# Editing a minibinder against a SusE domain protein

The target was a SusE outer membrane protein domain-containing protein from Chitinophagaceae.

Target sequence: MKSYINRFSFFAVILFLFACEKVENKINYKSGTNPTLTGSTTTVRLEAGEESNVALRLSWTNPNYQFTTGLSSHDVKYTLEIDTLGANFSSSKKYTTAFSKDLSKTYTVGELNGILGNTMRLQLDPRRSYTFQARITSSLGVNTDAVPLVSNIITFTTSPFPPPPKVAVPTGGTLWATGDAFASGWQNPLPSPYSTSQQFTRVSTTKYELTVSMPSGGNYKLIQTQGDWGTQYHMLTGGTWAGGELEKRDADPGFPGPPAAGNYKITVDFQLGVFSVVKL

Starting binder sequence: DERKELKKLLKELKKLLKKLKKKGDPAAEIVAVFVQMAKYALADKNLSDSMARNIARFIRRKLKEIES

Modelled complex:
Amino acid sequence: MKSYINRFSFFAVILFLFACEKVENKINYKSGTNPTLTGSTTTVRLEAGEESNVALRLSWTNPNYQFTTGLSSHDVKYTLEIDTLGANFSSSKKYTTAFSKDLSKTYTVGELNGILGNTMRLQLDPRRSYTFQARITSSLGVNTDAVPLVSNIITFTTSPFPPPPKVAVPTGGTLWATGDAFASGWQNPLPSPYSTSQQFTRVSTTKYELTVSMPSGGNYKLIQTQGDWGTQYHMLTGGTWAGGELEKRDADPGFPGPPAAGNYKITVDFQLGVFSVVKL
Amino acid sequence: DERKELKKLLKELKKLLKKLKKKGDPAAEIVAVFVQMAKYALADKNLSDSMARNIARFIRRKLKEIES
């Protein structure tokens, strides 16, 4: 009886150790097949006014992750990377997104143009054609990214159009500065001569320039229409008299006037949502 | 109620303008500019409380400078 109890306890400990080891070693990764990535075209048409049209469809294959227990039952995560050709997916502006289970993604003209121009923040010249590279990486685990398998690289060429300006342009194409940073004070409508001397020149669809004498100090706002304060622009927090970000909103702070009297060039870039001021 | 304060200021400016014009005081031209500024601002249906306050503060500061 005493010998039987000791042998039983030792046998139970051995069985427990085998059961634990057996469970822990039953599930081993065996294999997977790298995804194959395919694009619907290598020359992508991006045209303003066609934003809802299909631009590019990407399709890829399931890696079919194999374990000693059979095919994995986990949802496969697919990470898409898009970068400029030649960057080898290492640029600071690389676009990355992920899908769960999905084996394709269709991009409309608006979506893809927005990614290339706005999300990736590329300074794209609309007169130029650019070539991009893309790849898919499959993995297991949302946060662990286990057993990564990288696809082939595809390329596509396109000529993106400018995305919508970051800050809405003046609706009528006119812009004035007014406030106590100018000789006019806070007049609106601006009387002569201020209606001319404080009016910006439109140098492009999204860029406005003003060369003007400023007395020093004070603050100002930008107005689109004489006699209307409601459609103004103001400076975002963190700017200085020399530059910063702006938005279209009736709010404070205004733009600060320069520290010294003189002639200045004020530039507003609505595409990027910034202004700059240079003493001449 | 910053529009109400600017309306009150406009009434004060109109009274001051009338007084200065009767005296032949050269400050009448400057006060006339402030009357016009306040009057046009109040005619703008899109005038916000923030802008009404900014305009009123500017005018009151300039009037104080004229008195000194």
């Amino acid at each position: 009886m005493k010998s039987y109890i000791n042998r039983f306890s030792f046998f139970a400990v051995i069985l427990f150790l085998f059961a634990c080891e057996k469970v822990e070693n039953k599930i081993n990764y065996k294999s997977g097949t790298n995804p194959t990535l395919t694009g619907s075209t290598t020359t992508v048409r991006l045209e303003a006014g066609e934003e809802s049209n299909v631009a590019l469809r990407l399709s890829w294959t399931n890696p079919n992750y194999q374990f000693t227990t059979g095919l994995s039952s986990h949802d496969v995560k697919y990470t898409l990377e898009i970068d400029t050709l030649g960057a080898n997916f290492s640029s600071s502006k690389k676009y990355t997104t992920a899908f769960s289970k999905d084996l394709s993604k269709t991009y409309t003209v608006g979506e893809l143009n927005g990614i290339l121009g706005n999300t990736m923040r590329l300074q794209l010249d609309p007169r130029r054609s650019y070539t991009f590279q893309a790849r898919i990486t499959s993995s297991l685990g949302v946060n662990t990214d286990a057993v990564p398998l990288v696809s082939n690289i595809i390329t596509f060429t396109t000529s993106p159009f400018p995305p919508p300006p970051k800050v809405a342009v003046p609706t009528g194409g006119t812009l004035w500065a007014t406030g106590d940073a100018f000789a006019s004070g806070w007049q609106n409508p601006l009387p002569s001569p201020y209606s001319t001397s404080q009016q910006f020149t439109r140098v492009s669809t999204t860029k406005y320039e003003l060369t003007v004498s400023m007395p020093s100090g004070g603050n100002y706002k930008l107005i689109q229409t004489q006699g209307d304060w409601g459609t103004q622009y103001h400076m975002l927090t963190g700017g200085t008299w020399a530059g910063g970000e702006l938005e279209k909103r009736d709010a404070d702070p205004g733009f600060p006037g320069p520290p010294a009297a003189g002639n200045y060039k004020i530039t507003v870039d609505f595409q990027l949502g910034v202004f700059s001021v240079v003493k001449l | 109620d910053e529009r109400k304060e600017l309306k009150k200021l406009l009434k004060e400016l109109k009274k001051l303008l009338k007084k200065l014009k009767k005296k032949g005081d050269p400050a009448a031209e400057i006060v006339a500019v402030f009357v016009q500024m306040a009057k046009y601002a109040l005619a703008d249906k899109n005038l916000s409380d923030s802008m009404a306050r900014n305009i009123a503060r500017f005018i009151r500061r300039k009037l104080k400078e004229i008195e000194s």

Every structure and outcome described here came from computational prediction rather than measurement.

## 1. I55L/R61G

The first mutant changed two residues in the binder's third helix: I55, which rested against target W229, and R61, which formed a salt bridge with target D180. The prediction flagged I55L/R61G as probably looser than the starting design, which remained the reference, meaning the best design so far.

The mutant could not be placed reliably on the target. Glycine removes the positive charge and tends to destabilize helices, but leucine's different shape may also have contributed.

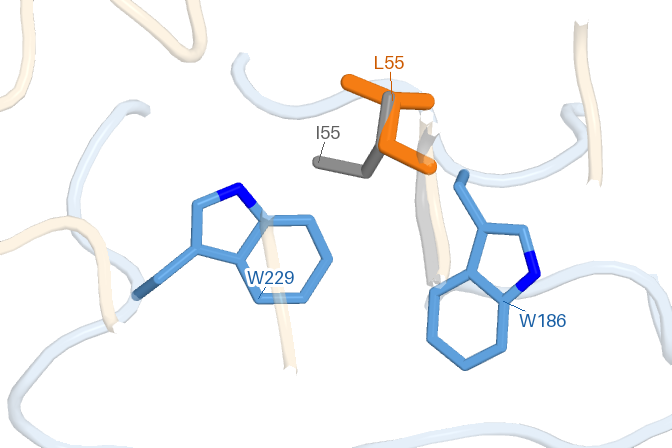
Binder edit I55L overlaid on the reference pose near target W186 and W229, with the old side chain gray, the new one orange and target residues blue. Here and below, any dashes link polar atoms that lie close in one sampled model; only those that persist from model to model count as bonds in the text.

## 2. Y40L/S48A

Binder Y40, in the second helix, lay against target P189, while S48, in the following loop, hydrogen-bonded to target D250. Y40L/S48A was best thought of as a predicted downgrade to binding, and was dropped.

No dependable binding pose emerged. Aromatic rings stack well on proline and alanine lacks serine's hydroxyl, so either edit could have cost an interaction.

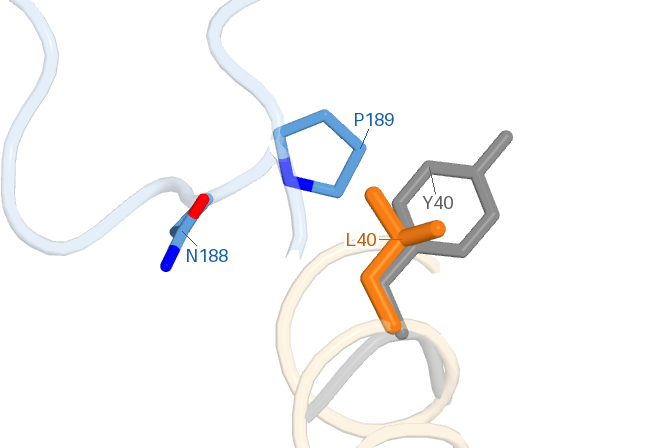
Binder edit Y40L overlaid on the reference pose, beside target N188 and P189.

## 3. V33K/F58Y

Binder V33, in the second helix, only grazed target Q187, whereas F58, in the third, sat against target D180, G185 and W186. The computed verdict on V33K/F58Y was greatly improved binding, and this mutant became the reference.

K33 made no consistent target contact, and Y58 kept the same neighbors, so the contacts did not explain the gain. Tyrosine's hydroxyl may have suited this partly polar patch, or lysine an exposed site; neither edit was tried alone.

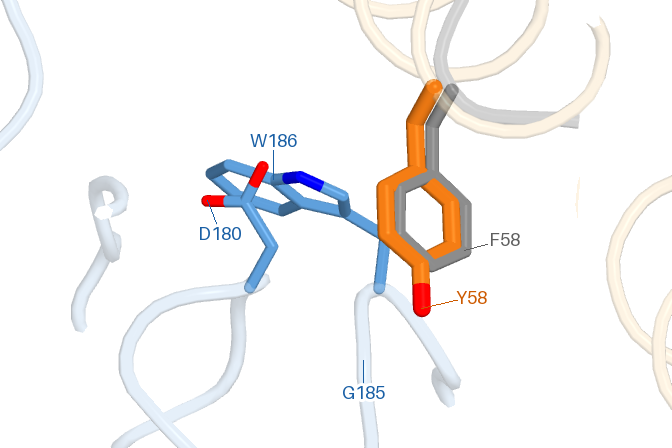
Binder edit F58Y with target D180, G185 and W186.

## 4. S50D

Binder S50, early in the third helix, hydrogen-bonded to target D252. As for S50D, the binder ended up with far worse predicted binding, and serine stayed.

The modelled complex was too uncertain to show new contacts. Charge repulsion was the likely problem, since the edit put a carboxylate near those of target D250 and D252.

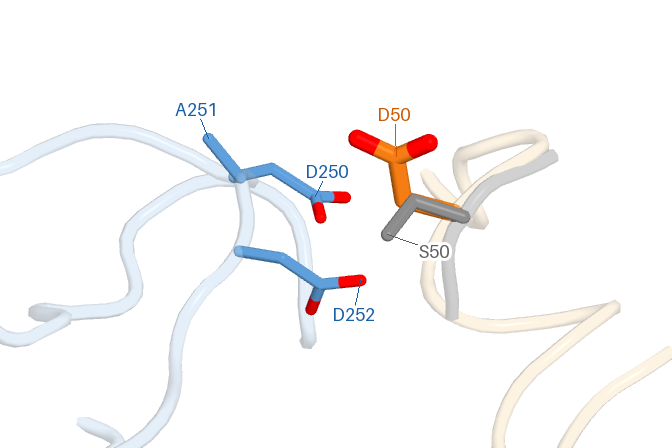
Binder edit S50D with target D250, A251 and D252.

## 5. M51Y/I55Y

In the binder's third helix, M51 leaned on target W186 and W229, and I55 brushed the same pair. The M51Y/I55Y mutant seemed, by prediction, to bind much less strongly than the reference, and was set aside.

Its position on the target was unresolved. Two bulky, rigid rings may have crowded the tryptophans, where flexible methionine could adapt, though this mutant could not show which edit mattered.

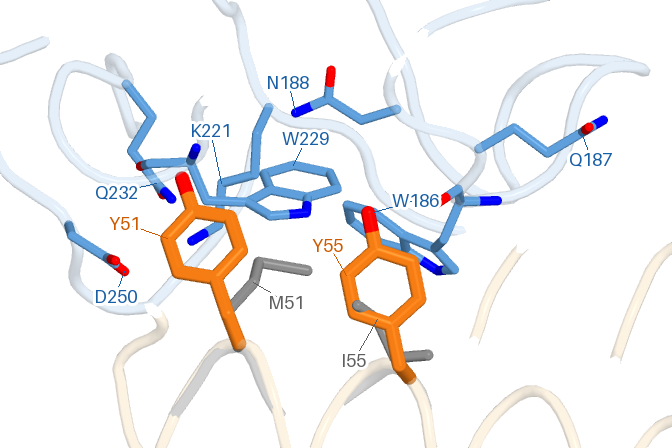
Binder edits M51Y/I55Y overlaid on the reference pose, among target residues including W186, K221 and W229.

## 6. D44E

Binder loop residue D44 hydrogen-bonded to the backbone of target W229, despite lying near the like charge of target D228. Mutant D44E behaved in the model as a severely compromised binder, so aspartate was retained.

There was no trustworthy pose to inspect. Glutamate keeps the charge and adds just one methylene, which suggested a geometric cause: the longer side chain may have missed the backbone hydrogen bond while still being repelled by D228.

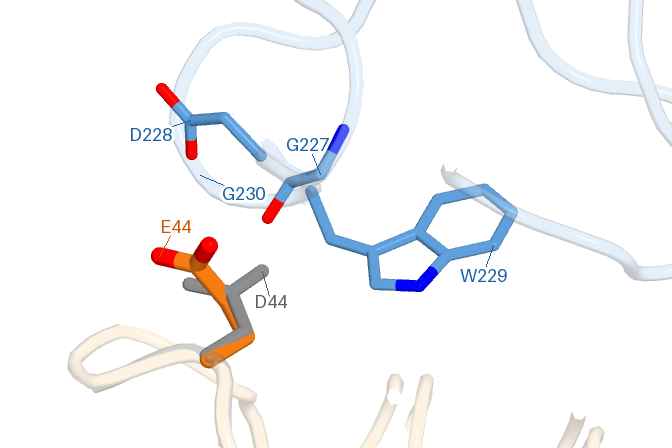
Binder edit D44E overlaid on the reference pose, beside target G227, D228, W229 and G230.

## 7. S50R

This edit replaced binder S50, the hydrogen-bond partner of target D252, with arginine. The prediction flagged S50R as probably much tighter than the reference, and it was carried forward with V33K/F58Y.

R50 formed a salt bridge with target D252, lay along A251 and D252, and hydrogen-bonded to the backbone of D250. A long, positive side chain apparently suited this acidic target loop, a reading consistent with the loss predicted for aspartate here.

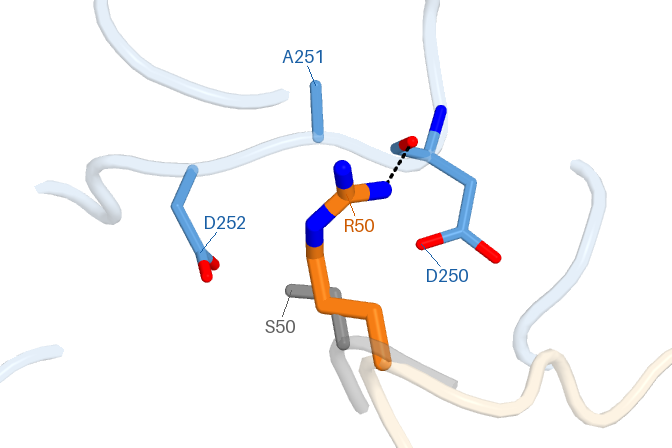
Binder edit S50R with target D250, A251 and D252.

## 8. S48R

Arginine next replaced binder S48, the loop residue hydrogen-bonded to target D250. S48R amounted to a major downgrade in predicted binding, and the reference stood.

No clear binding arrangement was found. An acidic neighbor was evidently not enough to favor arginine; this position may have needed a small side chain making a short-range hydrogen bond.

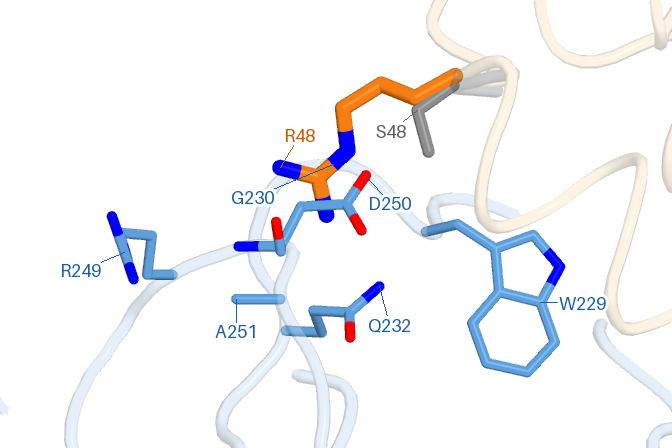
Binder edit S48R overlaid on the reference pose, among target residues including W229, Q232, R249 and D250.

## 9. L47F/M51L

Binder L47, in the loop, and M51, in the third helix, both pressed against target W229. The predicted verdict on L47F/M51L was sharply reduced binding, and neither edit was kept.

The mutant's contacts could not be assigned with confidence. Both replacements were hydrophobic, so the fit around W229 probably depended on shape as well. Phenylalanine's bulk, leucine's branching or both could have spoiled it.

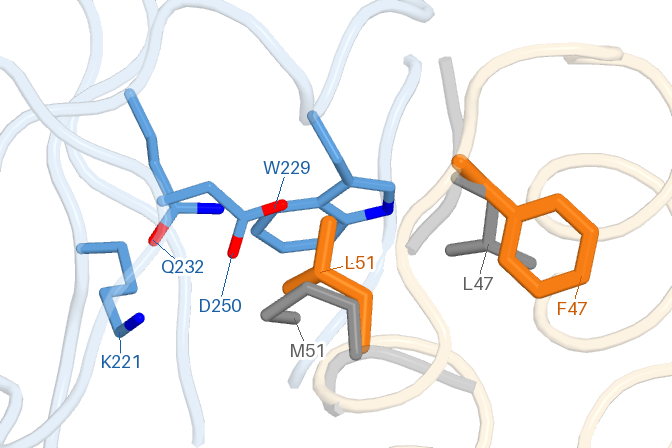
Binder edits L47F/M51L overlaid on the reference pose, with target K221, W229, Q232 and D250.

## 10. L47I/R50H

Binder L47 rested on target W229, while R50 engaged target D250, A251 and D252. As for L47I/R50H, the binder ended up binding far worse in the prediction, leaving the reference unchanged.

I47 only skimmed W229. H50 touched and hydrogen-bonded to all three of arginine's partners but lacked the salt bridge, as expected of a mostly neutral side chain. Binder D44 also lost its packing against target D228 and its bond to the W229 backbone, and binder N46 lost its hydrogen bond to D228. A loosened loop, the missing charge or both may have been responsible.

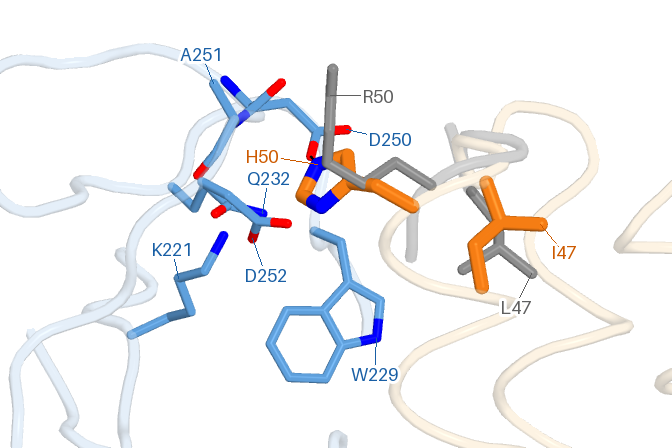
Binder edits L47I/R50H among target residues including W229, D250, A251 and D252.

## 11. K18A

Binder K18, in the first helix, had no lasting contact with the target. The K18A mutant seemed, by prediction, to bind about as strongly as the reference, and was not adopted.

A18 likewise stayed clear of the target, so losing this charge probably mattered little to the interface.

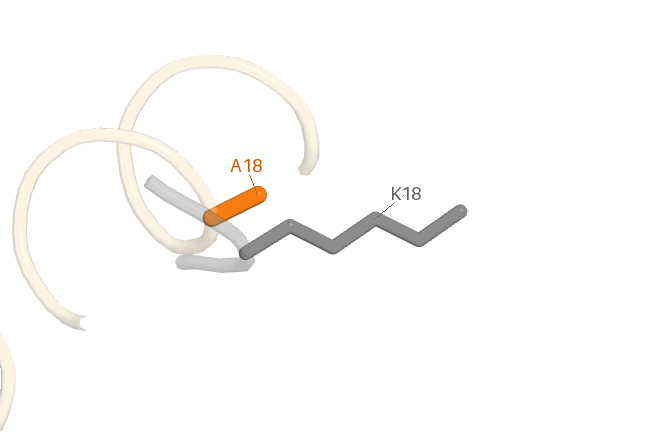
Binder edit K18A, with no target residue near enough to be drawn.

## 12. Y40E

Glutamate replaced binder Y40, whose ring lay against target P189. Mutant Y40E behaved as a badly compromised binder in the prediction and was discarded.

It had no reliable pose. A carboxylate is a poor partner for proline's nonpolar ring. Together with Y40L/S48A, this suggested a preference for an aromatic side chain, although leucine was never tested alone.

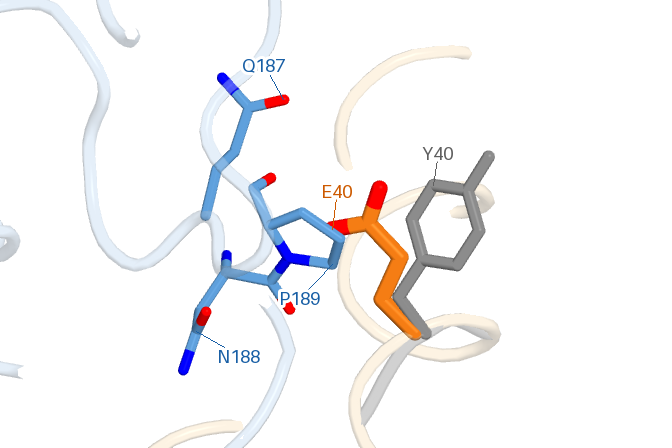
Binder edit Y40E overlaid on the reference pose, beside target Q187, N188 and P189.

## 13. I55Y

Binder I55, which contacted target W229 in the reference, was changed to tyrosine, this time by itself. The prediction flagged I55Y as probably far looser, so isoleucine stayed.

The placement was again uncertain, with crowding near the tryptophan a plausible cause. I55Y might therefore have sufficed for the earlier loss with M51Y/I55Y, leaving the effect of M51Y unknown.

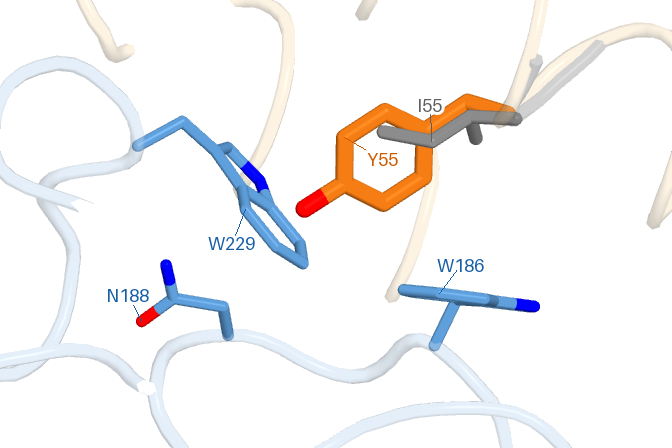
Binder edit I55Y overlaid on the reference pose, with target W186, N188 and W229.

## 14. D44F/R50A

Binder D44 touched target G227 and D228 and bonded to the W229 backbone, while binder R50 held target D250, A251 and D252. D44F/R50A was best thought of as a steep downgrade in predicted binding, and was not kept.

F44 lay against target D228, W229 and G230 without the backbone bond, A50 scarcely reached D252, and binder N46 lost its hydrogen bond to D228. Binder R53 gained a salt bridge with D252, and binder M51 and Y58 met target K221 and G185, respectively. These additions apparently could not replace the lost polar interactions, though the two edits' shares were unclear.

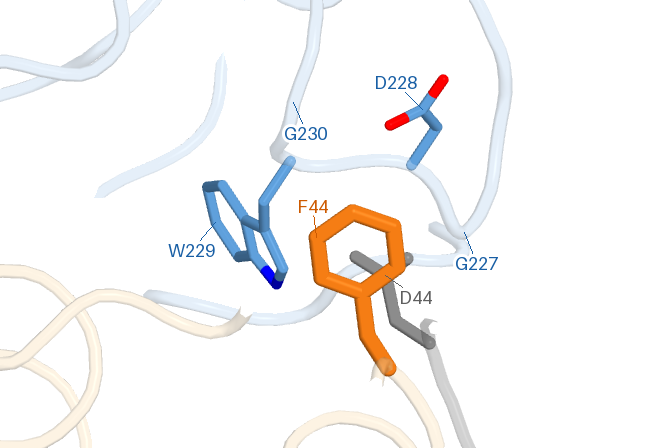
Binder edit D44F with target G227, D228, W229 and G230.

## 15. A56N

Binder A56 sat in the third helix without any persistent target contact. The computed verdict on A56N was essentially unchanged binding, and the reference was retained.

N56 found no regular partner either. Neighboring I55 lost its packing against target W229, which suggested that this particular contact was dispensable, even though position 55 had not tolerated tyrosine.

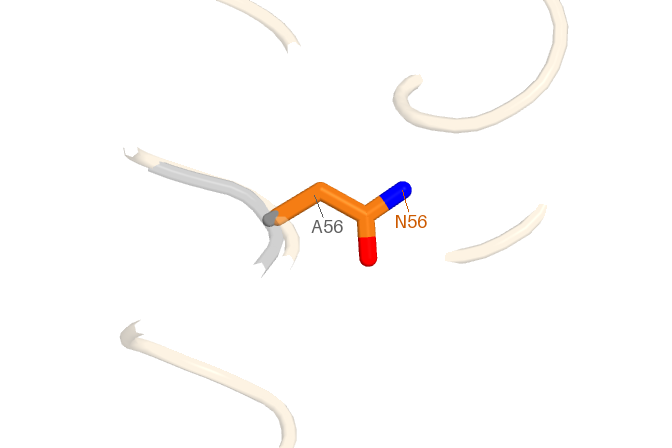
Binder edit A56N, with no target residue within drawing distance.

## 16. N54R

Binder N54, one helical turn from R50, hydrogen-bonded to target D252. As for N54R, the binder ended up with better predicted binding, and this mutant became the reference.

R54 formed a salt bridge with target D252, hydrogen-bonded to target N219 and rested on target W186, while binder Y58 picked up contact with target G185. Arginine's reach and charge probably let it link the acidic and aromatic patches, outweighing the nearby positive charge of target K221.

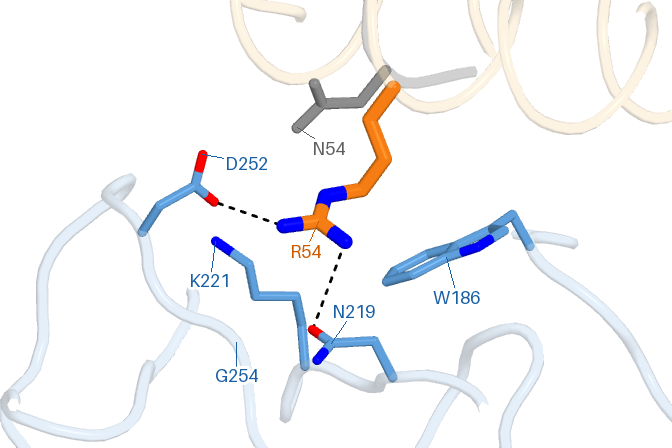
Binder edit N54R with target W186, N219, K221, D252 and G254.

## What this target wants from a binder

The best design carried V33K/S50R/N54R/F58Y. It was predicted to bind far better than the start, with a confidently modelled interface.

Final binder sequence: DERKELKKLLKELKKLLKKLKKKGDPAAEIVAKFVQMAKYALADKNLSDRMARRIARYIRRKLKEIES

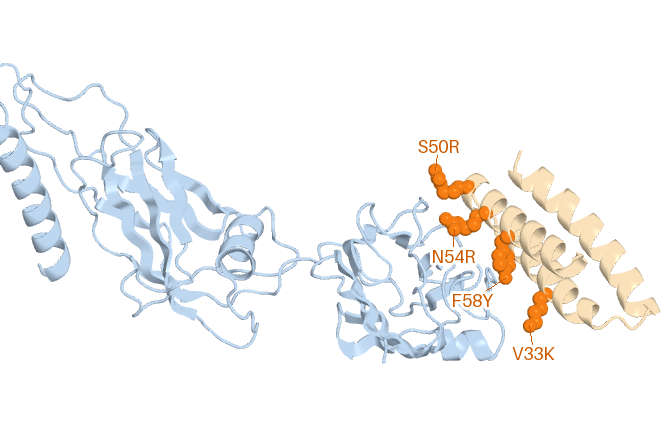
The final complex, with the target pale blue, the binder pale orange and side chains that differ from the start as orange spheres.

The predictions favored arginine at binder positions 50 and 54, both paired with target D252. Around the target's two tryptophans, they favored keeping the binder's hydrophobic surface: L47, M51 and I55 against W229, and M51 and the untested M37 against W186. Tyrosine suited binder position 40, on target P189. Binder Y58 covered target D180, G185 and W186, although its benefit could not be separated from that of K33.

The favored designs also kept short polar side chains in the binder's loop, with D44, N46 and S48 hydrogen-bonding to the target's W229 backbone, D228 and D250, respectively. Binder R61 retained its salt bridge to target D180, but was never edited alone.

The predictions argued against negative charge at binder positions 40 and 50, arginine at 48, tyrosine at 55 and even one extra methylene at 44. Reshaping positions 47 and 51 together was also disfavored, while edits at the noncontacting positions 18 and 56 made little difference. Overall, they favored preserving the close fit around target W229 and adding positive charge where the binder's third helix could reach target D252.